Designing a minibinder for molybdenum cofactor biosynthesis protein B

A surface that mixes nonpolar and charged side chains asks two things of a binder: to cover the oily parts, and to leave nearby charges with either water or a partner. This site on bacterial molybdenum cofactor biosynthesis protein B is such a surface, and the binder is a 66-residue protein that meets it with two helices. All structures and outcomes here are computed predictions about the interface, not measurements.

Target sequence: MPSESTDKHKEIAHSKGPVSVAIVTVSDTRTPETDTNYHYLEPEITGMGHKIVGYRIIKDEPLQVAEALEEMVKSGAQVIIFNGGTGIAPRDTTYDVLARKIEKPMPGFGELFRMLSYAEVGAAAMLSRAMAGVYHRRVVICTPGSPNAVQVAWTKLIKPELEHLAWEVAR

Starting binder: GEERLRALERELRDYMAAAGRALRQLRREARENPAFRRLNRRLERIAEREYREWLRRWPARYRRAQ

Modelled complex:
């Protein structure tokens, strides 16, 4: 039966064990206590049986972005989620640093994110940048920093594919 | 009114353009990069589902604006 084949694929990905995730919040103003995005993502990830192996709050500065990326690779994270620093203003540098680091980009992720954003916020979605790609055999994802953007990316794109990203895409 | 209907028509056009860009890019990546083919096919299904769900609600919005 077709449904049995689909269920077998989900079982195989799930059986490979917990996914290790790292979260980098890009913000000039948030603290661990006020980081609503981390407080949203942490229970979502651990509630699925996965692990958070790294967490940082950094400013949107090129050296801090590059340093955080290397730190999260060393932490053993299979999926590294940056949120913030994706606008087109001169001080929004995170997206650009990560785009230069990515070895295998997934441009369709960004286009799909914008499509989903149109459904939520309309024309404002035109300026919404998001990206995903492979760096040193890890999946790196960058989203805008608003709570809505993080929650859309998580519920519609990342959560449904988390095990696949960790065990199949990042290889 | 007419302005409201024109705004809804622009919204539909813009959404269909965004969906088209996403689907074309995902399909291109599936052809050009076999390593991502399964992921891109799964993302394509997400895009198709979200497009259909968005469009299902459209006729009611349009009728209310008329």
């Amino acid at each position: 039966m077709p449904s049995e084949s689909t269920d077998k694929h989900k079982e195989i990905a799930h059986s490979k064990g917990p996914v290790s995730v790292a979260i980098v919040t890009v913000s000039d103003t948030r603290t661990p206590e006020t980081d609503t995005n981390y407080h949203y993502l942490e229970p979502e990830i651990t509630g699925m049986g996965h692990k958070i192996v790294g967490y940082r709050i950094i400013k949107d500065e090129p050296l801090q972005v590059a340093e955080a990326l290397e730190e999260m690779v060393k932490s053993g994270a299979q999926v590294i989620i940056f949120n913030g620093g994706t606008g087109i203003a001169p001080r929004d540098t995170t997206y650009d640093v990560l785009a230069r680091k990515i070895e295998k980009p997934m441009p369709g992720f960004g286009e799909l994110f914008r499509m989903l954003s149109y459904a939520e916020v309309g024309a404002a979605a035109m300026l919404s940048r998001a990206m995903a790609g492979v760096y040193h055999r890890r999946v790196v994802i960058c989203t805008p920093g608003s709570p809505n953007a993080v929650q859309v990316a998580w519920t519609k794109l990342i959560k449904p594919e988390l095990e696949h990203l960790a065990w199949e895409v990042a290889r | 009114g007419e302005e409201r209907l024109r705004a809804l028509e622009r919204e539909l056009r813009d959404y269909m353009a965004a969906a088209g860009r996403a689907l074309r890019q995902l399909r291109r990546e599936a052809r050009e990069n076999p390593a991502f083919r399964r992921l891109n096919r799964r993302l394509e299904r997400i895009a198709e589902r979200e497009y259909r769900e968005w469009l299902r609600r459209w006729p009611a919005r349009y009728r209310r604006a008329q």

The binder's first helix runs along the target from M106 to Y118. Its second helix covers target M106, L112, L116 and L165 and forms salt bridges to K156, E161 and E168. Substitutions always refer to the binder and are made in the running best, initially the starting design.

1. The Q25->M + R42->Y + E50->D mutant is predicted to bind far less avidly than the running best. Binder Q25 originally lies against target P107, G108 and E111, while binder R42 and E50 pair with target E161 and K156, respectively. Tyrosine removes a charge and aspartate shortens the reach of another, so both pairings may suffer. The mutant cannot be placed reliably, however, and no single substitution can be blamed.

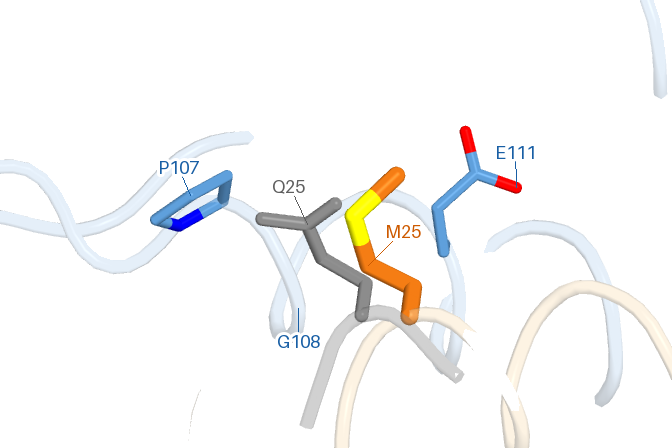
Binder Q25->M beside target P107, G108 and E111, with the old side chain gray, the new one orange and target residues blue. These views use one predicted model apiece and draw its polar contacts as dashes; the text follows the consensus of the predictions, so the two can differ.

2. In the Q25->V + F36->Y + E50->F variant, the modelled association is far weaker than in the running best. Binder F36, in the second helix, rests on target K104, M106, V134 and V169, a largely nonpolar patch that may not suit an added hydroxyl. Phenylalanine at 50 also cannot form the salt bridge to target K156. Without a dependable complex, both explanations remain inferences.

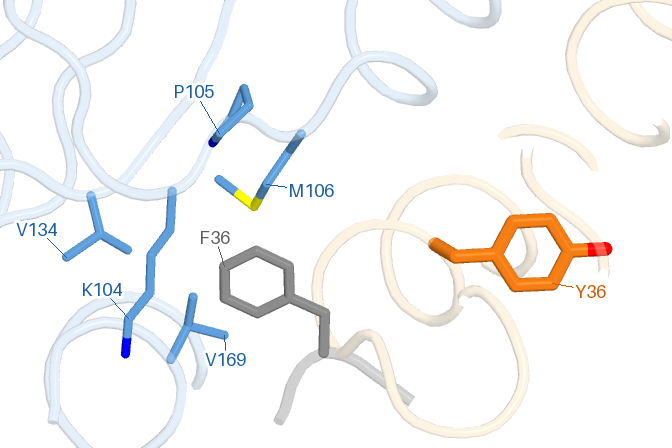
Binder F36->Y with target K104, M106, V134 and V169.

3. With L39->I, predicted binding improves. In the second helix, leucine touches target E161, H164, L165 and V169; isoleucine exchanges H164 for M106 and keeps the rest. Nearby, binder F36 gains target P105 and binder R38 gains target H9. Branching closer to the backbone may fit this patch better at no cost in hydrophobicity. This design becomes the running best.

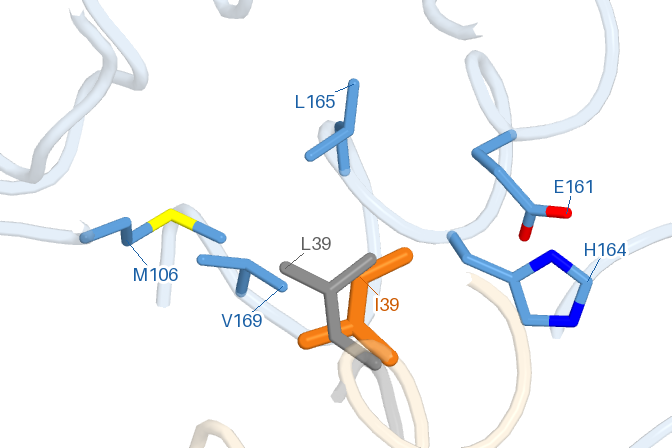
Binder L39->I among target M106, E161, H164, L165 and V169.

4. Per the model, Q25->I + A35->M + E50->Y probably impairs recognition of the target. Binder I25 keeps the glutamine's neighbors, and M35 reaches target V169, but binder I39 gives up target M106, E161 and V169 while gaining E168. Binder Y50 still lies against target L116 and K156, without the salt bridge. Either the lost charge pair or the rearranged packing could account for the decline.

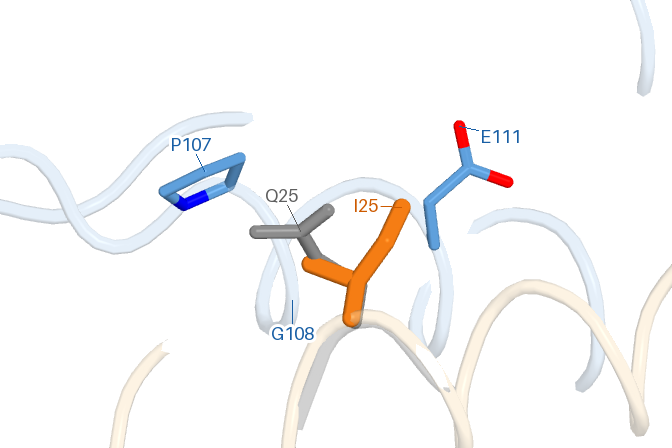
Binder Q25->I beside target P107, G108 and E111.

5. The Y15->V + Q25->E + R38->P mutant is expected to bind much less avidly than the running best. The smaller binder V15 keeps target Y118 but loses M115, and binder E25 retains only target P107, perhaps repelled by the acidic E111. Proline at 38 removes the salt bridge to target E168 and may distort the second helix. Binder R21 also sits close to the like charge of target R114.

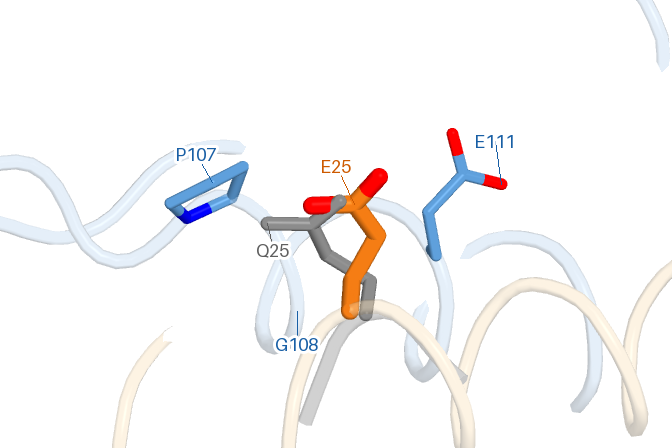
Binder Q25->E beside target P107, G108 and E111.

6. In the D14->E variant, computed binding is about as strong as in the running best. Aspartate in the first helix already touches target Y118, and the longer glutamate adds a hydrogen bond to it. That bond may merely replace one to water, giving little net benefit. The substitution is not carried forward.

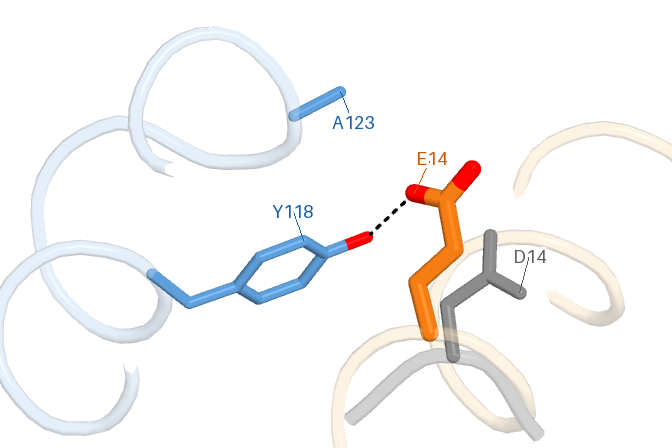
Binder D14->E with target Y118 and A123.

7. If E50->M were made, binding is predicted to be severely compromised. Binder E50 rests against target L116 and K156 and pairs with the lysine's charge. Methionine offers similar length without charge, and no reliable complex emerges. This lone substitution suggests that the carboxylate matters, although the contacts do not explain why design 4, with tyrosine here, suffers less.

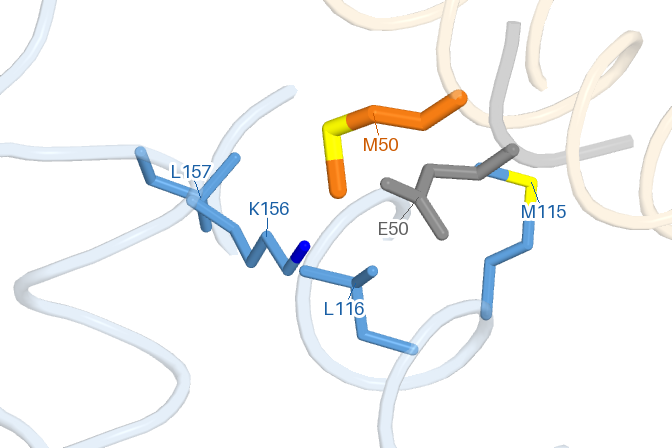
Binder E50->M with target M115, L116, K156 and L157.

8. Per the model, E29->R + R38->L + R42->L probably impairs recognition greatly. Binder E29 hydrogen-bonds to the backbone of target G108, a role that arginine, a donor rather than an acceptor, is unlikely to fill. The leucines cannot replace the salt bridges to target E168 and E161. The variant's placement is uncertain, and these costs cannot be separated.

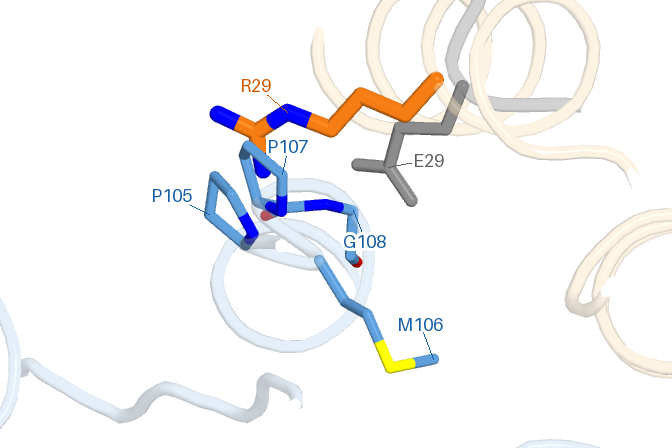
Binder E29->R beside target P105, M106, P107 and G108.

9. The Y15->R mutant should, by prediction, bind far less avidly than the running best. Binder Y15 lies against target M115 and Y118, both good partners for an aromatic ring. Arginine yields no trustworthy arrangement, plausibly because a flexible, charged side chain is a poor cover for this nonpolar surface.

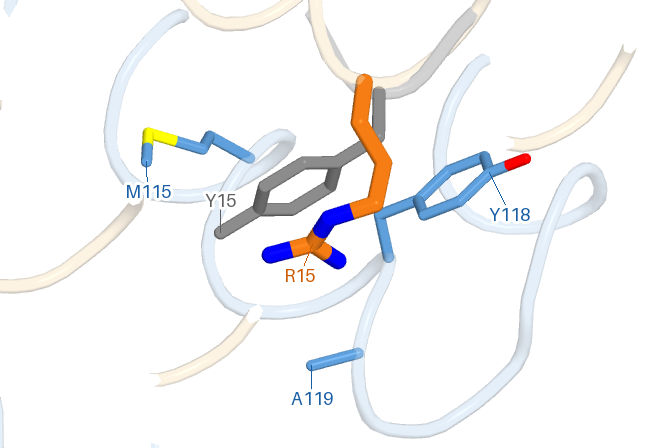
Binder Y15->R with target M115, Y118 and A119.

10. In the D14->E + A18->L + I39->L variant, modelled binding roughly matches the running best. Binder E14 hydrogen-bonds to target Y118, and binder L18 extends beyond the alanine's contact with target M115 to R114, Y118 and M126. Binder L39 keeps the isoleucine's partners, while binder F36 loses target P105. Gains in the first helix may offset the reversal of design 3, and the running best stands.

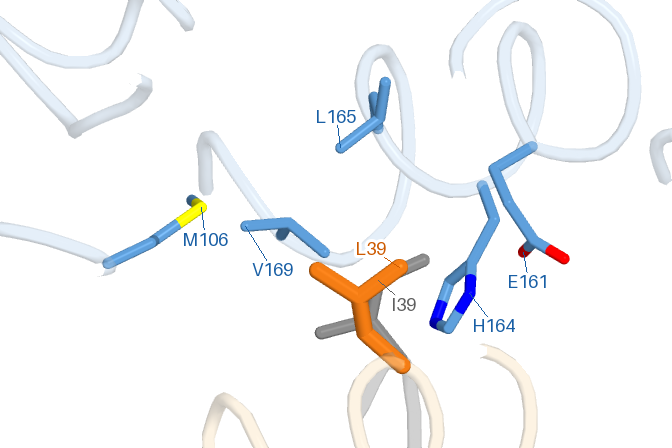
Binder I39->L among target M106, E161, H164, L165 and V169.

11. If E11->Y + R38->Q + A47->I were made, predicted binding would fall sharply. Binder E11 touches target Y118 and shares a backbone hydrogen bond with it, while binder A47 only grazes target L112 and M115. Larger residues might crowd these positions, and glutamine at 38 lacks the charge to pair with target E168. The complex is too uncertain to distinguish these possibilities.

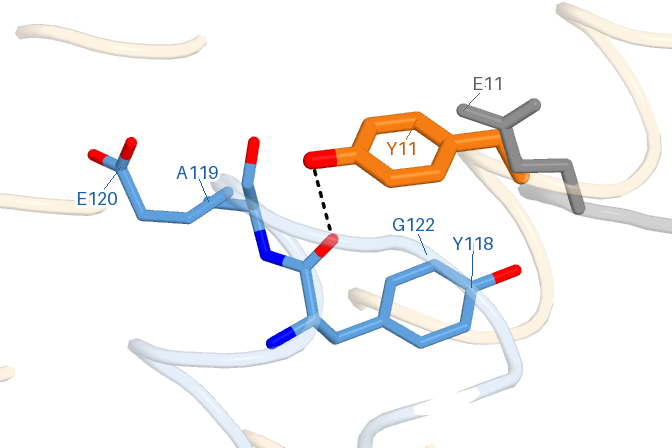
Binder E11->Y with target Y118, A119, E120 and G122.

12. Per the model, F36->Y + N40->L + E50->K probably weakens recognition severely. Binder N40 scarcely meets target M106, whereas F36 and E50 are established parts of the interface. Lysine at 50 would face the like charge of target K156, and tyrosine at 36 again brings a hydroxyl to a mostly nonpolar patch. No dependable structure confirms either cost.

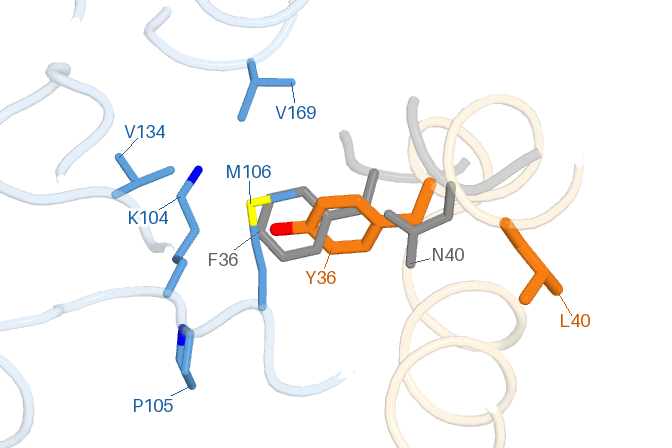
Binder F36->Y + N40->L with target K104, M106, V134 and V169.

13. The A18->G + R38->H + Y51->H mutant is predicted to bind far less avidly than the running best. Binder G18 nearly loses target M115, and glycine tends to loosen helices. Binder H38 hydrogen-bonds to target H9 but forfeits the salt bridge to target E168, while position 51 stays marginal. Packing also slips at binder A22, E29 and I39, suggesting a disturbance across both helices.

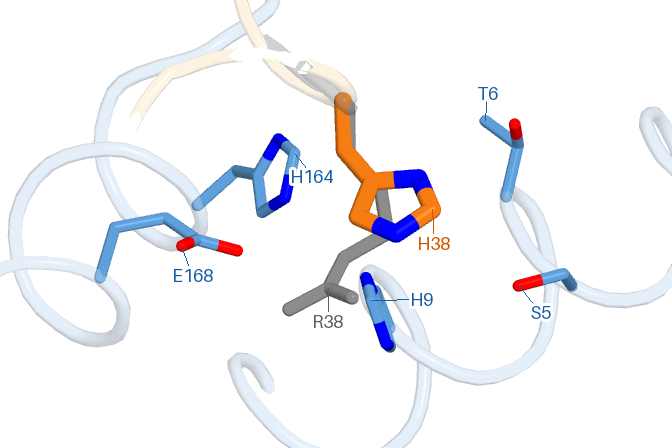
Binder R38->H with target H9, H164 and E168.

14. In the R21->N + L26->H + N40->L variant, the computed association is much weaker than in the running best. Binder R21 pairs with target E111, and binder L26 sits against target G108, where the absence of a side chain allows close approach. Asparagine removes the charge, and a polar histidine ring may fit poorly against the glycine. The new contacts cannot be assigned with confidence.

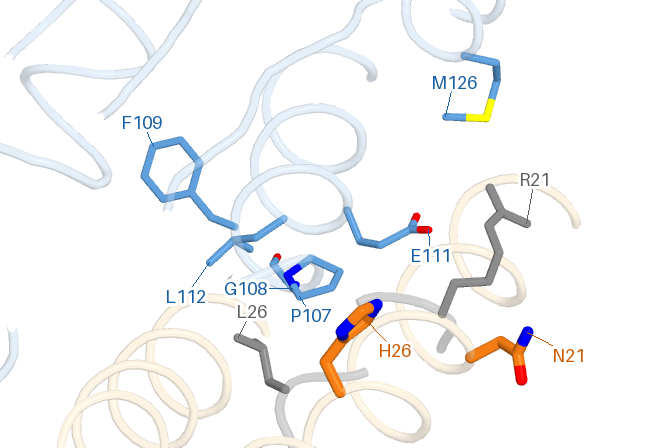
Binder R21->N + L26->H with target G108, E111, L112 and M126.

15. With D14->E + A18->L + E29->D, predicted binding improves. Binder E14 adds its hydrogen bond to target Y118, and binder L18 covers target Y118 and M126 as well as M115. The shorter binder D29 releases target M106 but keeps P107 and the backbone hydrogen bond to G108. The gain comes despite losing the salt bridge from binder R21 to target E111 and the contacts with target P105 and H9. Fuller packing at 18 may help, as design 10 also suggests, but no substitution can take sole credit. All three enter the running best.

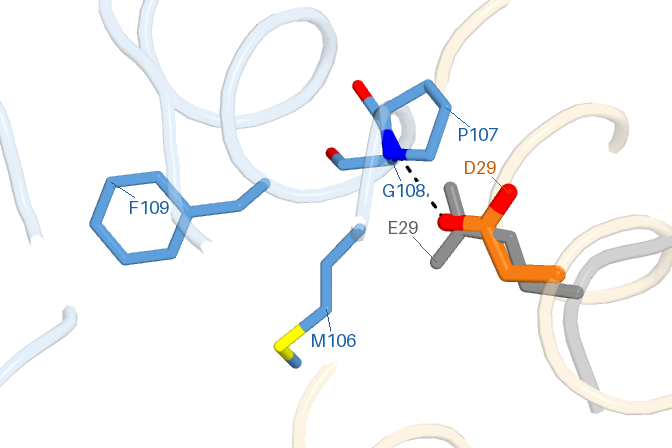
Binder E29->D beside target M106, P107, G108 and F109.

16. Per the model, I39->S + L43->I + E50->L probably impairs recognition greatly. Binder I39 covers target M106, E161 and L165, and binder L43 meets target L112. Small, polar serine would leave the first patch poorly covered, isoleucine would reshape the second contact, and leucine at 50 cannot pair with target K156. No reliable complex is available to test these inferences.

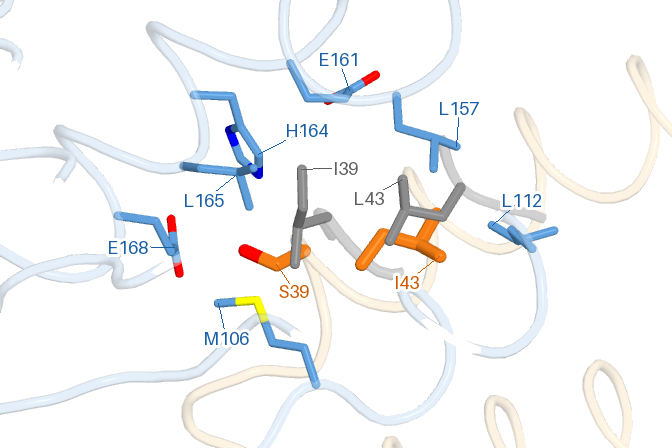
Binder I39->S + L43->I with target M106, L112, E161 and L165.

The best overall is design 15, which carries D14->E + A18->L + E29->D + L39->I. It has a confidently modelled interface and is predicted to bind far better than the starting design.

Final binder: GEERLRALERELREYMALAGRALRQLRRDARENPAFRRINRRLERIAEREYREWLRRWPARYRRAQ

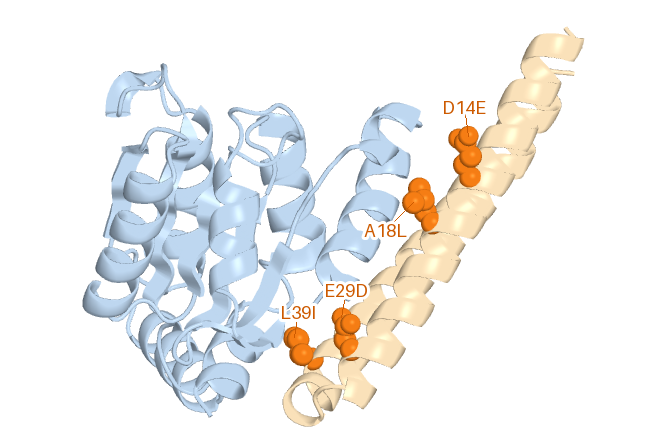
The final complex, with the target pale blue, the binder pale orange and side chains that differ from the start as orange spheres.

In the binder's first helix, the predictions favor an aromatic residue at 15 and leucine at 18 over target M115 and Y118, with leucine at 26 and a hydrogen-bond acceptor at 29 against target G108. Glutamate at 14 is compatible but does little alone. In the second helix, they favor nonpolar residues at 36, 39 and 43, with isoleucine preferred to leucine at 39. Around this packing, binder R38, R42 and E50 complement target E168, E161 and K156, respectively.

The predictions argue most directly against removing the negative charge at binder position 50 or exchanging the ring at 15 for arginine, since each is tested alone. Combined substitutions also counsel, less certainly, against losing the arginines at 38 and 42, adding polar groups at 26, 36 or 39, and placing glycine or proline within the helices.